# Reading a nanobody's interface with CutA

The target is the divalent-cation tolerance protein CutA from Synechococcales, and the binder is a 116-residue nanobody.

Target sequence: MILVLTTEADEGKAGSLADLLLERGLAACVSLTPVLSRYRWQGELHRESEVQLLIKSTKAQLDALHRLVMERHSYDTPEWLTWPAQSSVAYGNWVAASCFSET

Starting nanobody: EVQLVESGGGQVETGGSLRLSCQASGSISSYNALAWFRQRPGKEREFVATISPSGRYSTYGSSVKGRFTISRDNAKSTVYLQMNSLKPEDTAVYYCYAADPRRQSWGQGTQVTVSS

Predicted starting complex, target first:
């Protein structure tokens, strides 16, 4: 299976993106976690409350997932981190069965 | 919890076709995942095909895409797998699968044997 990490500005935006990905069959599950982000920008320290999305999907869906997230994400340059993950057999079967291709 | 019973397995020559059926003991519309898996000799169980709750979308394992077609009939609580252009490597026990996030149900399996 493939895991994807991206972060939205608030719970409403993160929830809307998660629901869309699930409705389109591009993910089996999306977990939302409130996070406190700290970063340096233009010489200043920024502190933001954000919502992280952990997206559980498959390699087959990854290109379509990427396109939709880049289109619908509220940020101009969204966080996009992906990695393969080993799962328990039962969980991996469920993830594979819960993702659907277009056409 | 749903009970699943597969049928339609058997022996067929290379290039032949079979249609598998999976009868559920209750409504299949309540599950968010309906799929076929298979276990080839000496291998772990592997994904074959899945179909969306509406029946509008499906996904296939790379080794079967273009040859197999999954379908569903919610009124009959039945899931089908049409297998065309069969190859010896398709020889396996084929399992029907139904799941939601909390539970998974498997059929007993039906043997498919493809002779050269």
């Amino acid at each position: 299976m493939i895991l994807v990490l991206t972060t939205e500005a608030d719970e409403g935006k993160a929830g809307s993106l998660a629901d869309l990905l699930l409705e389109r069959g591009l993910a089996a599950c999306v977990s939302l976690t409130p996070v406190l982000s700290r970063y340096r920008w233009q010489g200043e320290l920024h502190r933001e409350s954000e919502v992280q999305l952990l997206i559980k999907s498959t390699k087959a869906q990854l290109d379509a997932l990427h396109r939709l997230v880049m289109e619908r994400h509220s940020y101009d340059t969204p966080e996009w981190l992906t990695w393969p993950a080993q799962s328990s057999v039962a969980y991996g079967n469920w993830v594979a069965a819960s993702c659907f291709s277009e056409t | 919890e749903v009970q699943l019973v597969e049928s339609g397995g058997g022996q067929v020559e290379t290039g032949g076709s079979l249609r598998l059926s999976c009868q559920a003991s209750g409504s299949i519309s309540s599950y968010n995942a309906l799929a076929w898996f298979r276990q080839r000799p000496g291998k772990e169980r592997e994904f074959v095909a899945t179909i969306s709750p509406s029946g509008r979308y499906s996904t296939y394992g790379s080794s079967v895409k273009g040859r197999f077609t999954i379908s569903r009939d919610n009124a009959k609580s039945t899931v089908y797998l049409q297998m065309n252009s069969l190859k010896p490597e398709d020889t396996a026990v084929y399992y029907c699968y139904a799941a939601d996030p909390r539970r998974q149900s498997w059929g007993q399996g039906t043997q498919v044997t493809v002779s050269s």

The site comprises the target's helical residues A60, Q61, A90, Y91, N93, W94 and A96 to S98, plus the loop from C99 to T103. Numbering is sequential along each chain, with no antibody scheme applied. All structures and binding effects here are computed predictions, not experimental findings. Each variant mutates the current lead, which at first is the starting nanobody.

## 1. T50I

The binder's T50, in CDR2, hydrogen-bonds to the backbone of target A97 and packs against target A97 and F100. Is T50I likely to harm binding?

Yes, the predicted harm is large, and no reliable complex emerges. Isoleucine is bulkier and has no hydroxyl, so it probably forfeits the hydrogen bond.

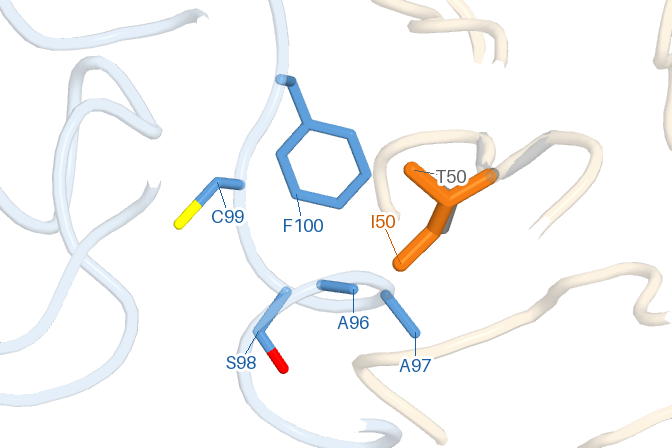
T50I beside target A97 and F100, with the old side chain gray, the new one orange and target residues blue. Each close-up shows one of several predicted models, with close polar atoms joined by dashes; the text counts only contacts that most of the models share.

## 2. P53T

The binder's P53, also in CDR2, rests on target F100. Does P53T improve on the current lead?

No, it is predicted to be on par. Threonine makes no lasting target contact, suggesting that the proline's packing contributes little.

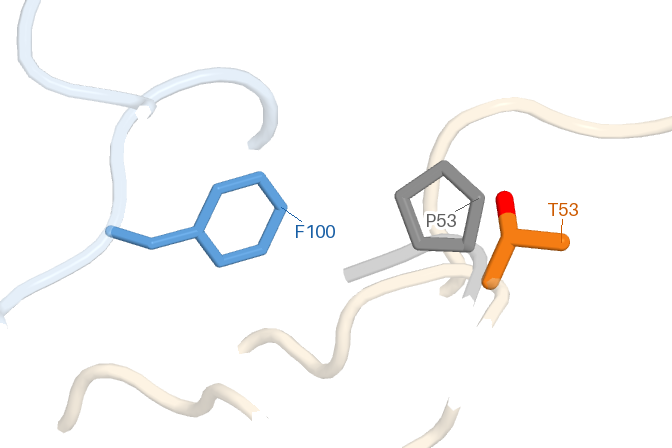
P53T and target F100.

## 3. T50V/I51L/Y57F

In CDR2, T50 bonds to target A97, I51 grazes target F100, and Y57 packs on target F100 and E102. Does T50V/I51L/Y57F tighten or loosen binding?

It loosens it greatly, by the look of the prediction, and the nanobody has no convincing placement. Two hydroxyls disappear, but only T50's was bonding to the target, making it the likelier loss.

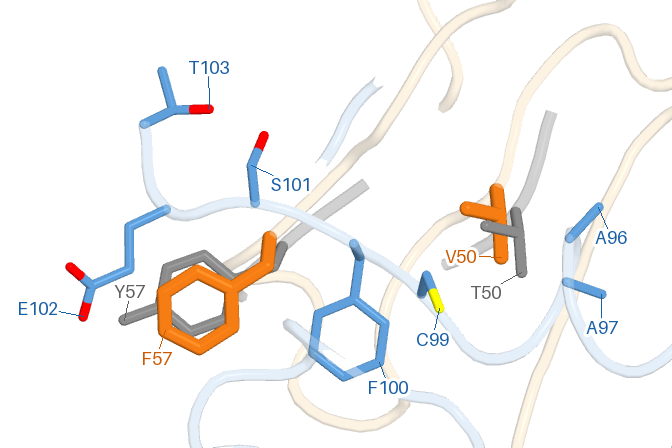
T50V and Y57F with target A97, F100 and E102.

## 4. T50I/S58T/Q104M

T50I is now paired with mutations at S58, which brushes target S101, and CDR3's Q104, which packs on target A90 and bonds to its backbone. Is T50I/S58T/Q104M likely to be harmful?

Yes, predicted binding is far worse, with no dependable pose. T50I does that alone, so we learn little about its companions.

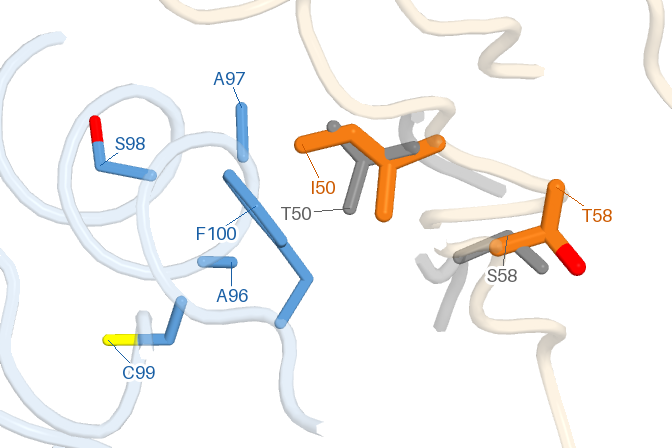
T50I and S58T with target A96 to F100.

## 5. T50Y/Y57I

The binder's T50 and Y57 both lean on target F100. Is T50Y/Y57I an improvement?

No, the model sees a long step backward and cannot place the binder confidently. Tyrosine retains a hydroxyl, but probably holds it too far out to replace threonine's.

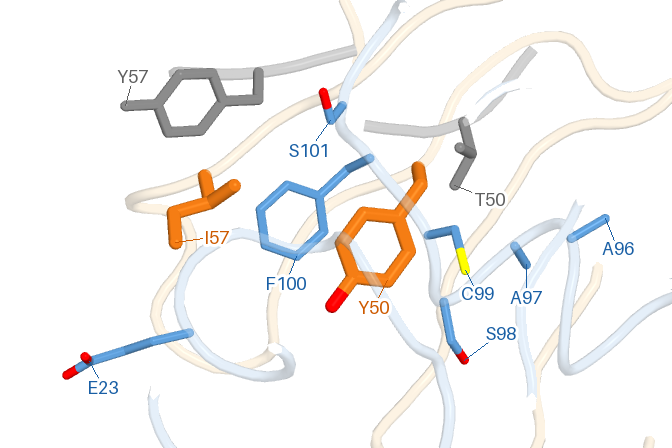
T50Y and Y57I with target A97, F100 and S101.

## 6. T50R/P101Y

T50 sits against target A97, while the binder's P101, in CDR3, packs on target W94. Does T50R/P101Y tighten or loosen binding?

Binding is predicted to loosen sharply, leaving no trustworthy pose. Arginine can donate hydrogen bonds, but its length and charge may suit this largely nonpolar patch poorly.

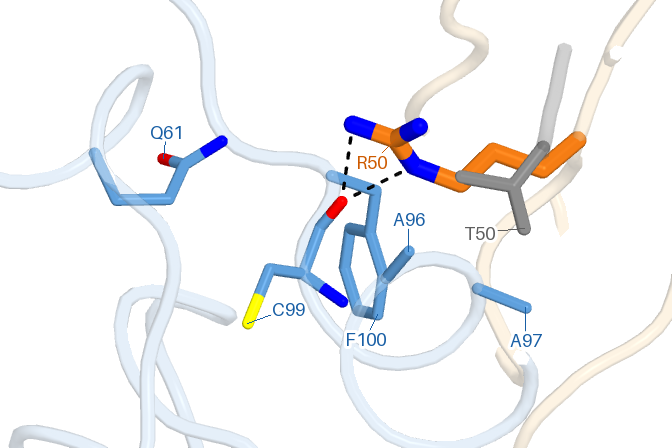
T50R with target A97, C99 and F100.

## 7. Y97L/P101V/Q104I

In CDR3, Y97 packs on target N93 and A97 and bonds to the backbone of target W94. P101 lies on that tryptophan, and Q104 bonds to target A90. Is Y97L/P101V/Q104I likely to hurt?

Yes, it is predicted to bind worse. Leucine only grazes target A97, valine still meets target W94, and isoleucine packs on target A90 and W94. Binder Y57 gains packing on target S101 and binder D100 a backbone bond to target W94, apparently too little to repay two lost side-chain hydrogen bonds.

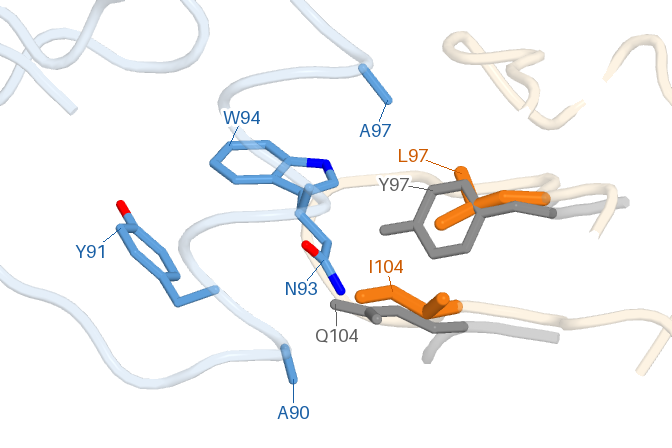
Y97L and Q104I with target A90, N93, W94 and A97.

## 8. S52N/Y57G

The binder's S52 packs on target F100, and Y57 on target F100 and E102. Does S52N/Y57G improve on the current lead?

Yes, it is a predicted improvement and becomes the current lead. Asparagine keeps the F100 contact, while glycine merely brushes the target loop. Binder S58 gains a backbone-to-backbone hydrogen bond with target S101, and binder T59 bonds to target Q61. Removing the ring may let the backbones pair, though neither mutation is tested alone.

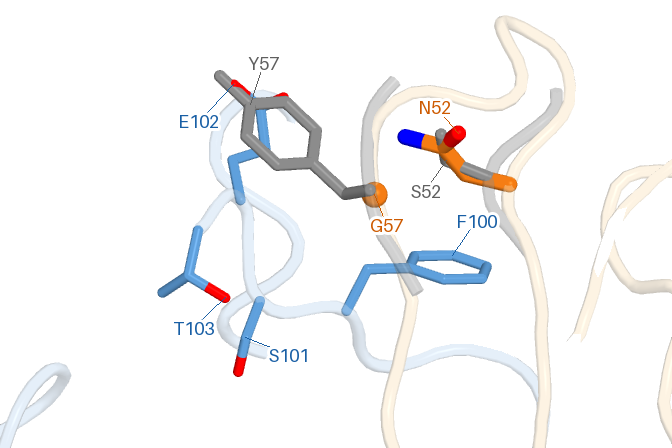
S52N and Y57G with target F100 to T103.

## 9. T50M/P101Y

The binder's T50 still bonds to target A97, and P101 still packs on target W94. Does T50M/P101Y tighten or loosen binding?

It loosens it, the prediction says. Methionine packs along target A97 to F100 and tyrosine on target W94. Binder F37 reaches target A97, and binder D100 gains a backbone bond to target W94. Flexible methionine seems to fit, but packing probably cannot replace threonine's hydrogen bond.

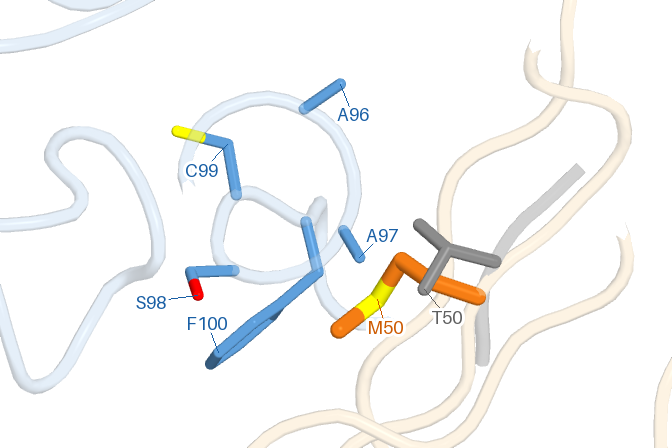
T50M with target A96 to F100.

## 10. I51G/D100I/P101V

The binder's I51 grazes target F100, D100 grazes target W94, and P101 packs on that same tryptophan. Is I51G/D100I/P101V likely to be harmful?

Yes, predicted binding is weaker. Glycine and isoleucine make no steady contact, valine hardly reaches target W94, and binder Q104 stops packing on target A90. CDR3 may have shifted, though no single mutation can be blamed.

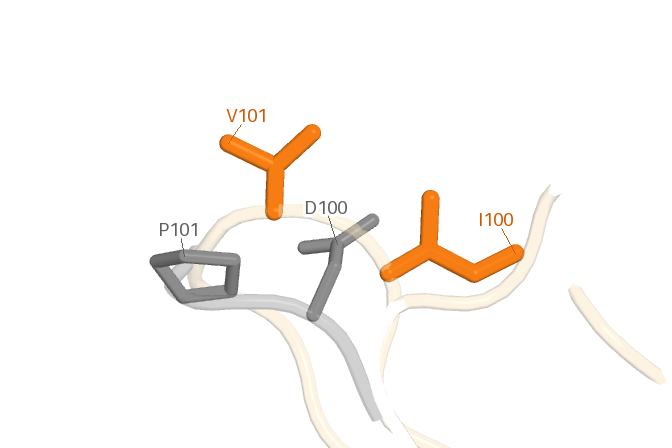
D100I and P101V, with no target residue in view.

## 11. T50V

T50V swaps the hydroxyl that bonds to target A97 for a methyl group. Is it an improvement?

No, it is a major predicted setback, without a credible pose. Since valine has nearly threonine's shape, this is the clearest evidence that the hydroxyl itself matters.

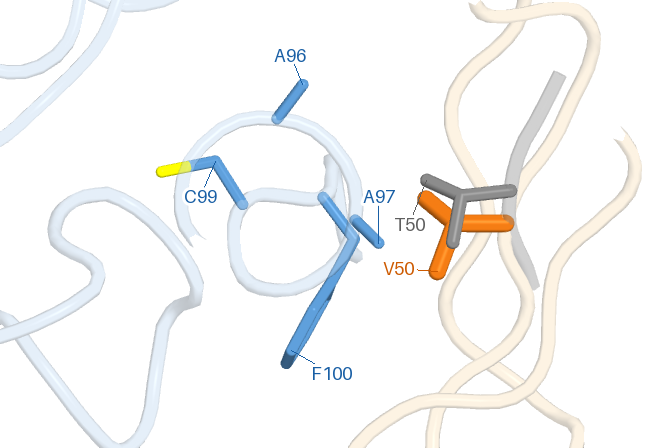
T50V with target A97, C99 and F100.

## 12. N32W

The binder's N32, in CDR1, only just reaches target F100. Does N32W tighten or loosen binding?

Seemingly neither, according to the model. Tryptophan finds no steady contact, so its large surface probably goes unused. The current lead stays.

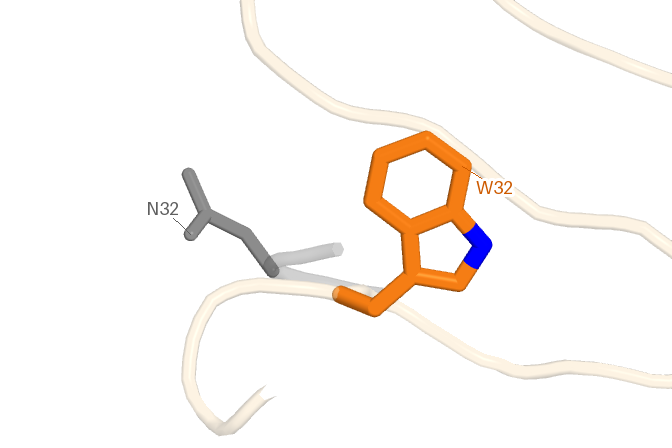
N32W, with no target residue in view.

## 13. S58Y

The binder's S58 pairs its backbone with that of target S101. Is S58Y likely to harm binding?

No, it is predicted to help, and it becomes the current lead. The backbone bond persists, and binder A33 now packs on target F100. The tyrosine adds no clear contact of its own, so its benefit may be indirect.

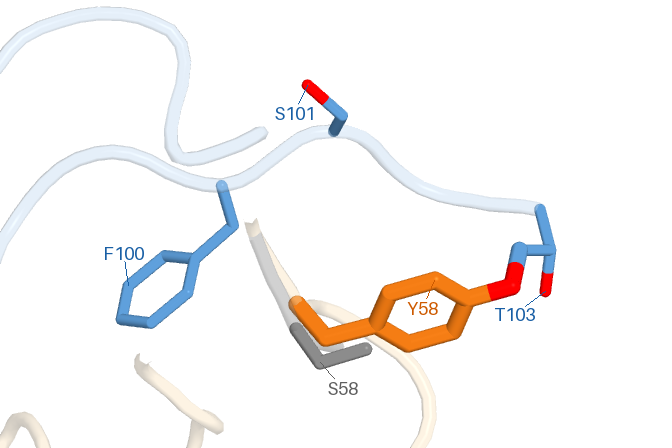
S58Y with target F100, S101 and T103.

## 14. T50R/Y97K

The binder's T50 and Y97 both press on target A97. Does T50R/Y97K improve on the current lead?

No, predicted binding falls steeply, and no confident complex forms. Two long, positive side chains probably sit badly around an alanine, and the threonine hydroxyl is gone again.

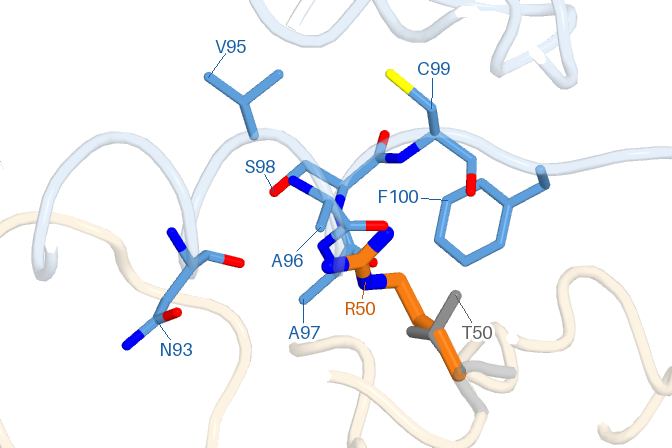
T50R with target A96 to F100.

## 15. A33W

The binder's A33, in CDR1, packs on target F100. Does A33W tighten or loosen binding?

The model has it loosening greatly. Tryptophan packs on target S98 and F100, and binder W106 meets target N93. However, binder T50 loses target F100, and binder T59 loses its bond to target S101. The large ring probably pushes the target loop away from CDR2.

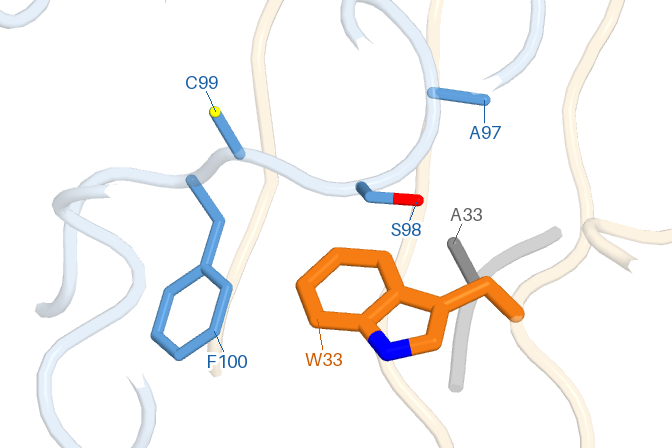
A33W with target A97 to F100.

## 16. G57L/Y97E

The binder's G57 skims target F100 and E102, while Y97 packs on target A97. Is G57L/Y97E likely to hurt?

Yes, and badly, in the prediction. Leucine packs on target F100 and T103, and binder T59 gains a bond to the F100 backbone, but glutamate only grazes target N93. Trading an aromatic ring for a charge plausibly costs most, though leucine may contribute.

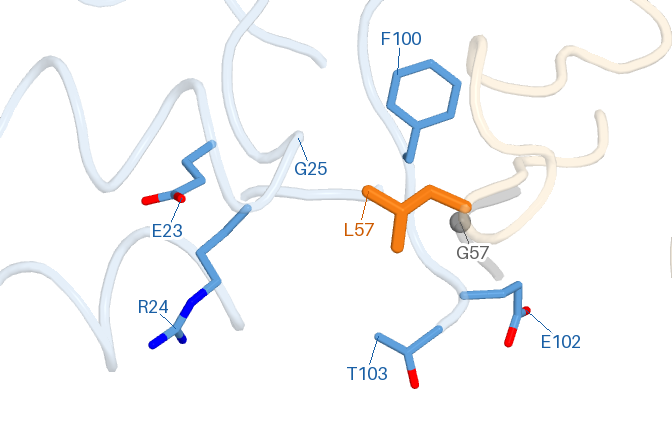
G57L with target F100, E102 and T103.

## 17. R56I/Y97G/P101V

The binder's R56, in CDR2, brushes target E102 and T103. Y97 packs on target A97, and P101 on target W94. Is R56I/Y97G/P101V an improvement?

No, it is predicted to be far worse. Isoleucine and valine keep their predecessors' contacts, while glycine makes no steady one. That points to the missing tyrosine, without isolating it.

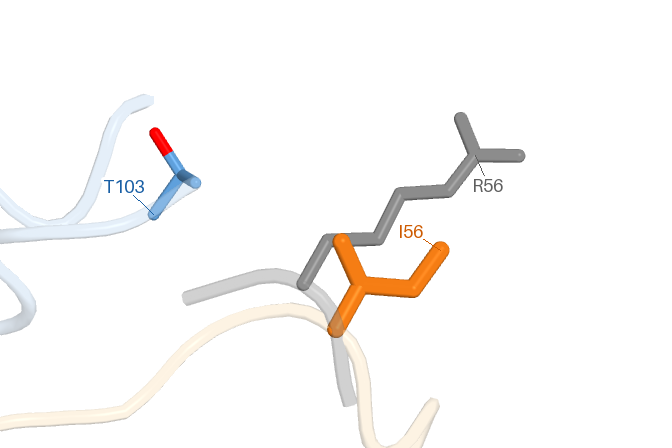
R56I and target T103.

## 18. Y58S/T59W/P101S

The binder's Y58 pairs backbones with target S101. T59 bonds to target Q61 and the backbone of target C99 and S101, while P101 packs on target W94. Does Y58S/T59W/P101S tighten or loosen binding?

It tightens it, by the look of the prediction, and becomes the current lead. The restored S58 keeps the pairing, and the serine at 101 still meets target W94. Tryptophan trades threonine's bonds for packing on target A60, Q61, F100 and S101. Binder N32 now bonds to target W94 and S98, and binder R56 pairs backbones with target T103, although binder A33 and T50 lose target F100. Broader packing and the new bonds plausibly outweigh the losses, but the three mutations share the credit.

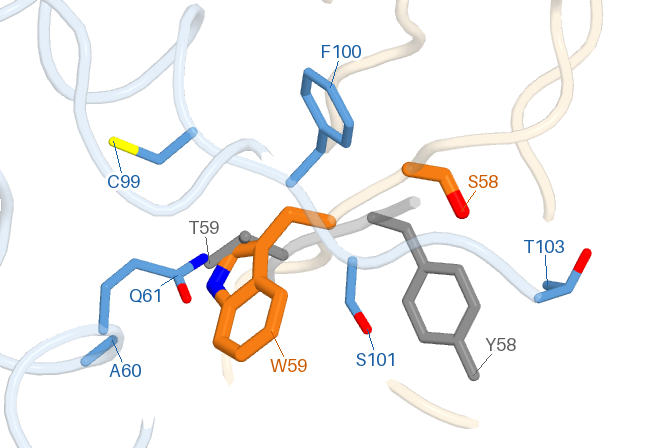
T59W and Y58S with target A60, Q61, F100 and S101.

## What CutA wants from a binder

The best design overall carries S52N/Y57G/T59W/P101S. It has a confidently modelled interface and is predicted to bind far better than the starting nanobody.

Final nanobody: EVQLVESGGGQVETGGSLRLSCQASGSISSYNALAWFRQRPGKEREFVATINPSGRGSWYGSSVKGRFTISRDNAKSTVYLQMNSLKPEDTAVYYCYAADSRRQSWGQGTQVTVSS

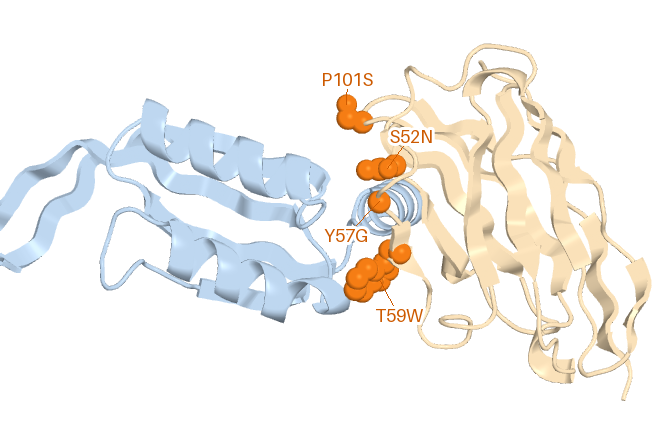
The final complex, with the target pale blue, the binder pale orange and side chains that differ from the start as orange spheres.

Along the target helix, the predictions favor threonine at binder position 50, whose hydroxyl reaches the backbone of target A97, and a small residue at 33. They also favor keeping binder Y97 against target N93, W94 and A97, and binder Q104 bonded to target A90, although these two are only mutated alongside others. The framework's F37 and F47, never varied, pack on target N93 and A96.

Along the target loop, the predictions favor CDR2 backbone pairing, from binder 58 to target S101 and binder 56 to target T103. The best combination has asparagine at 52, glycine at 57 and a broad tryptophan at 59, with serine at binder 101 against target W94.

They argue against replacing T50, adding bulk at 33, or giving up Y97's ring for an aliphatic, charged or absent side chain. Extra hydrophobic contact is not expected to help when it displaces a well-placed hydrogen bond, unless the surrounding interface gains enough in return.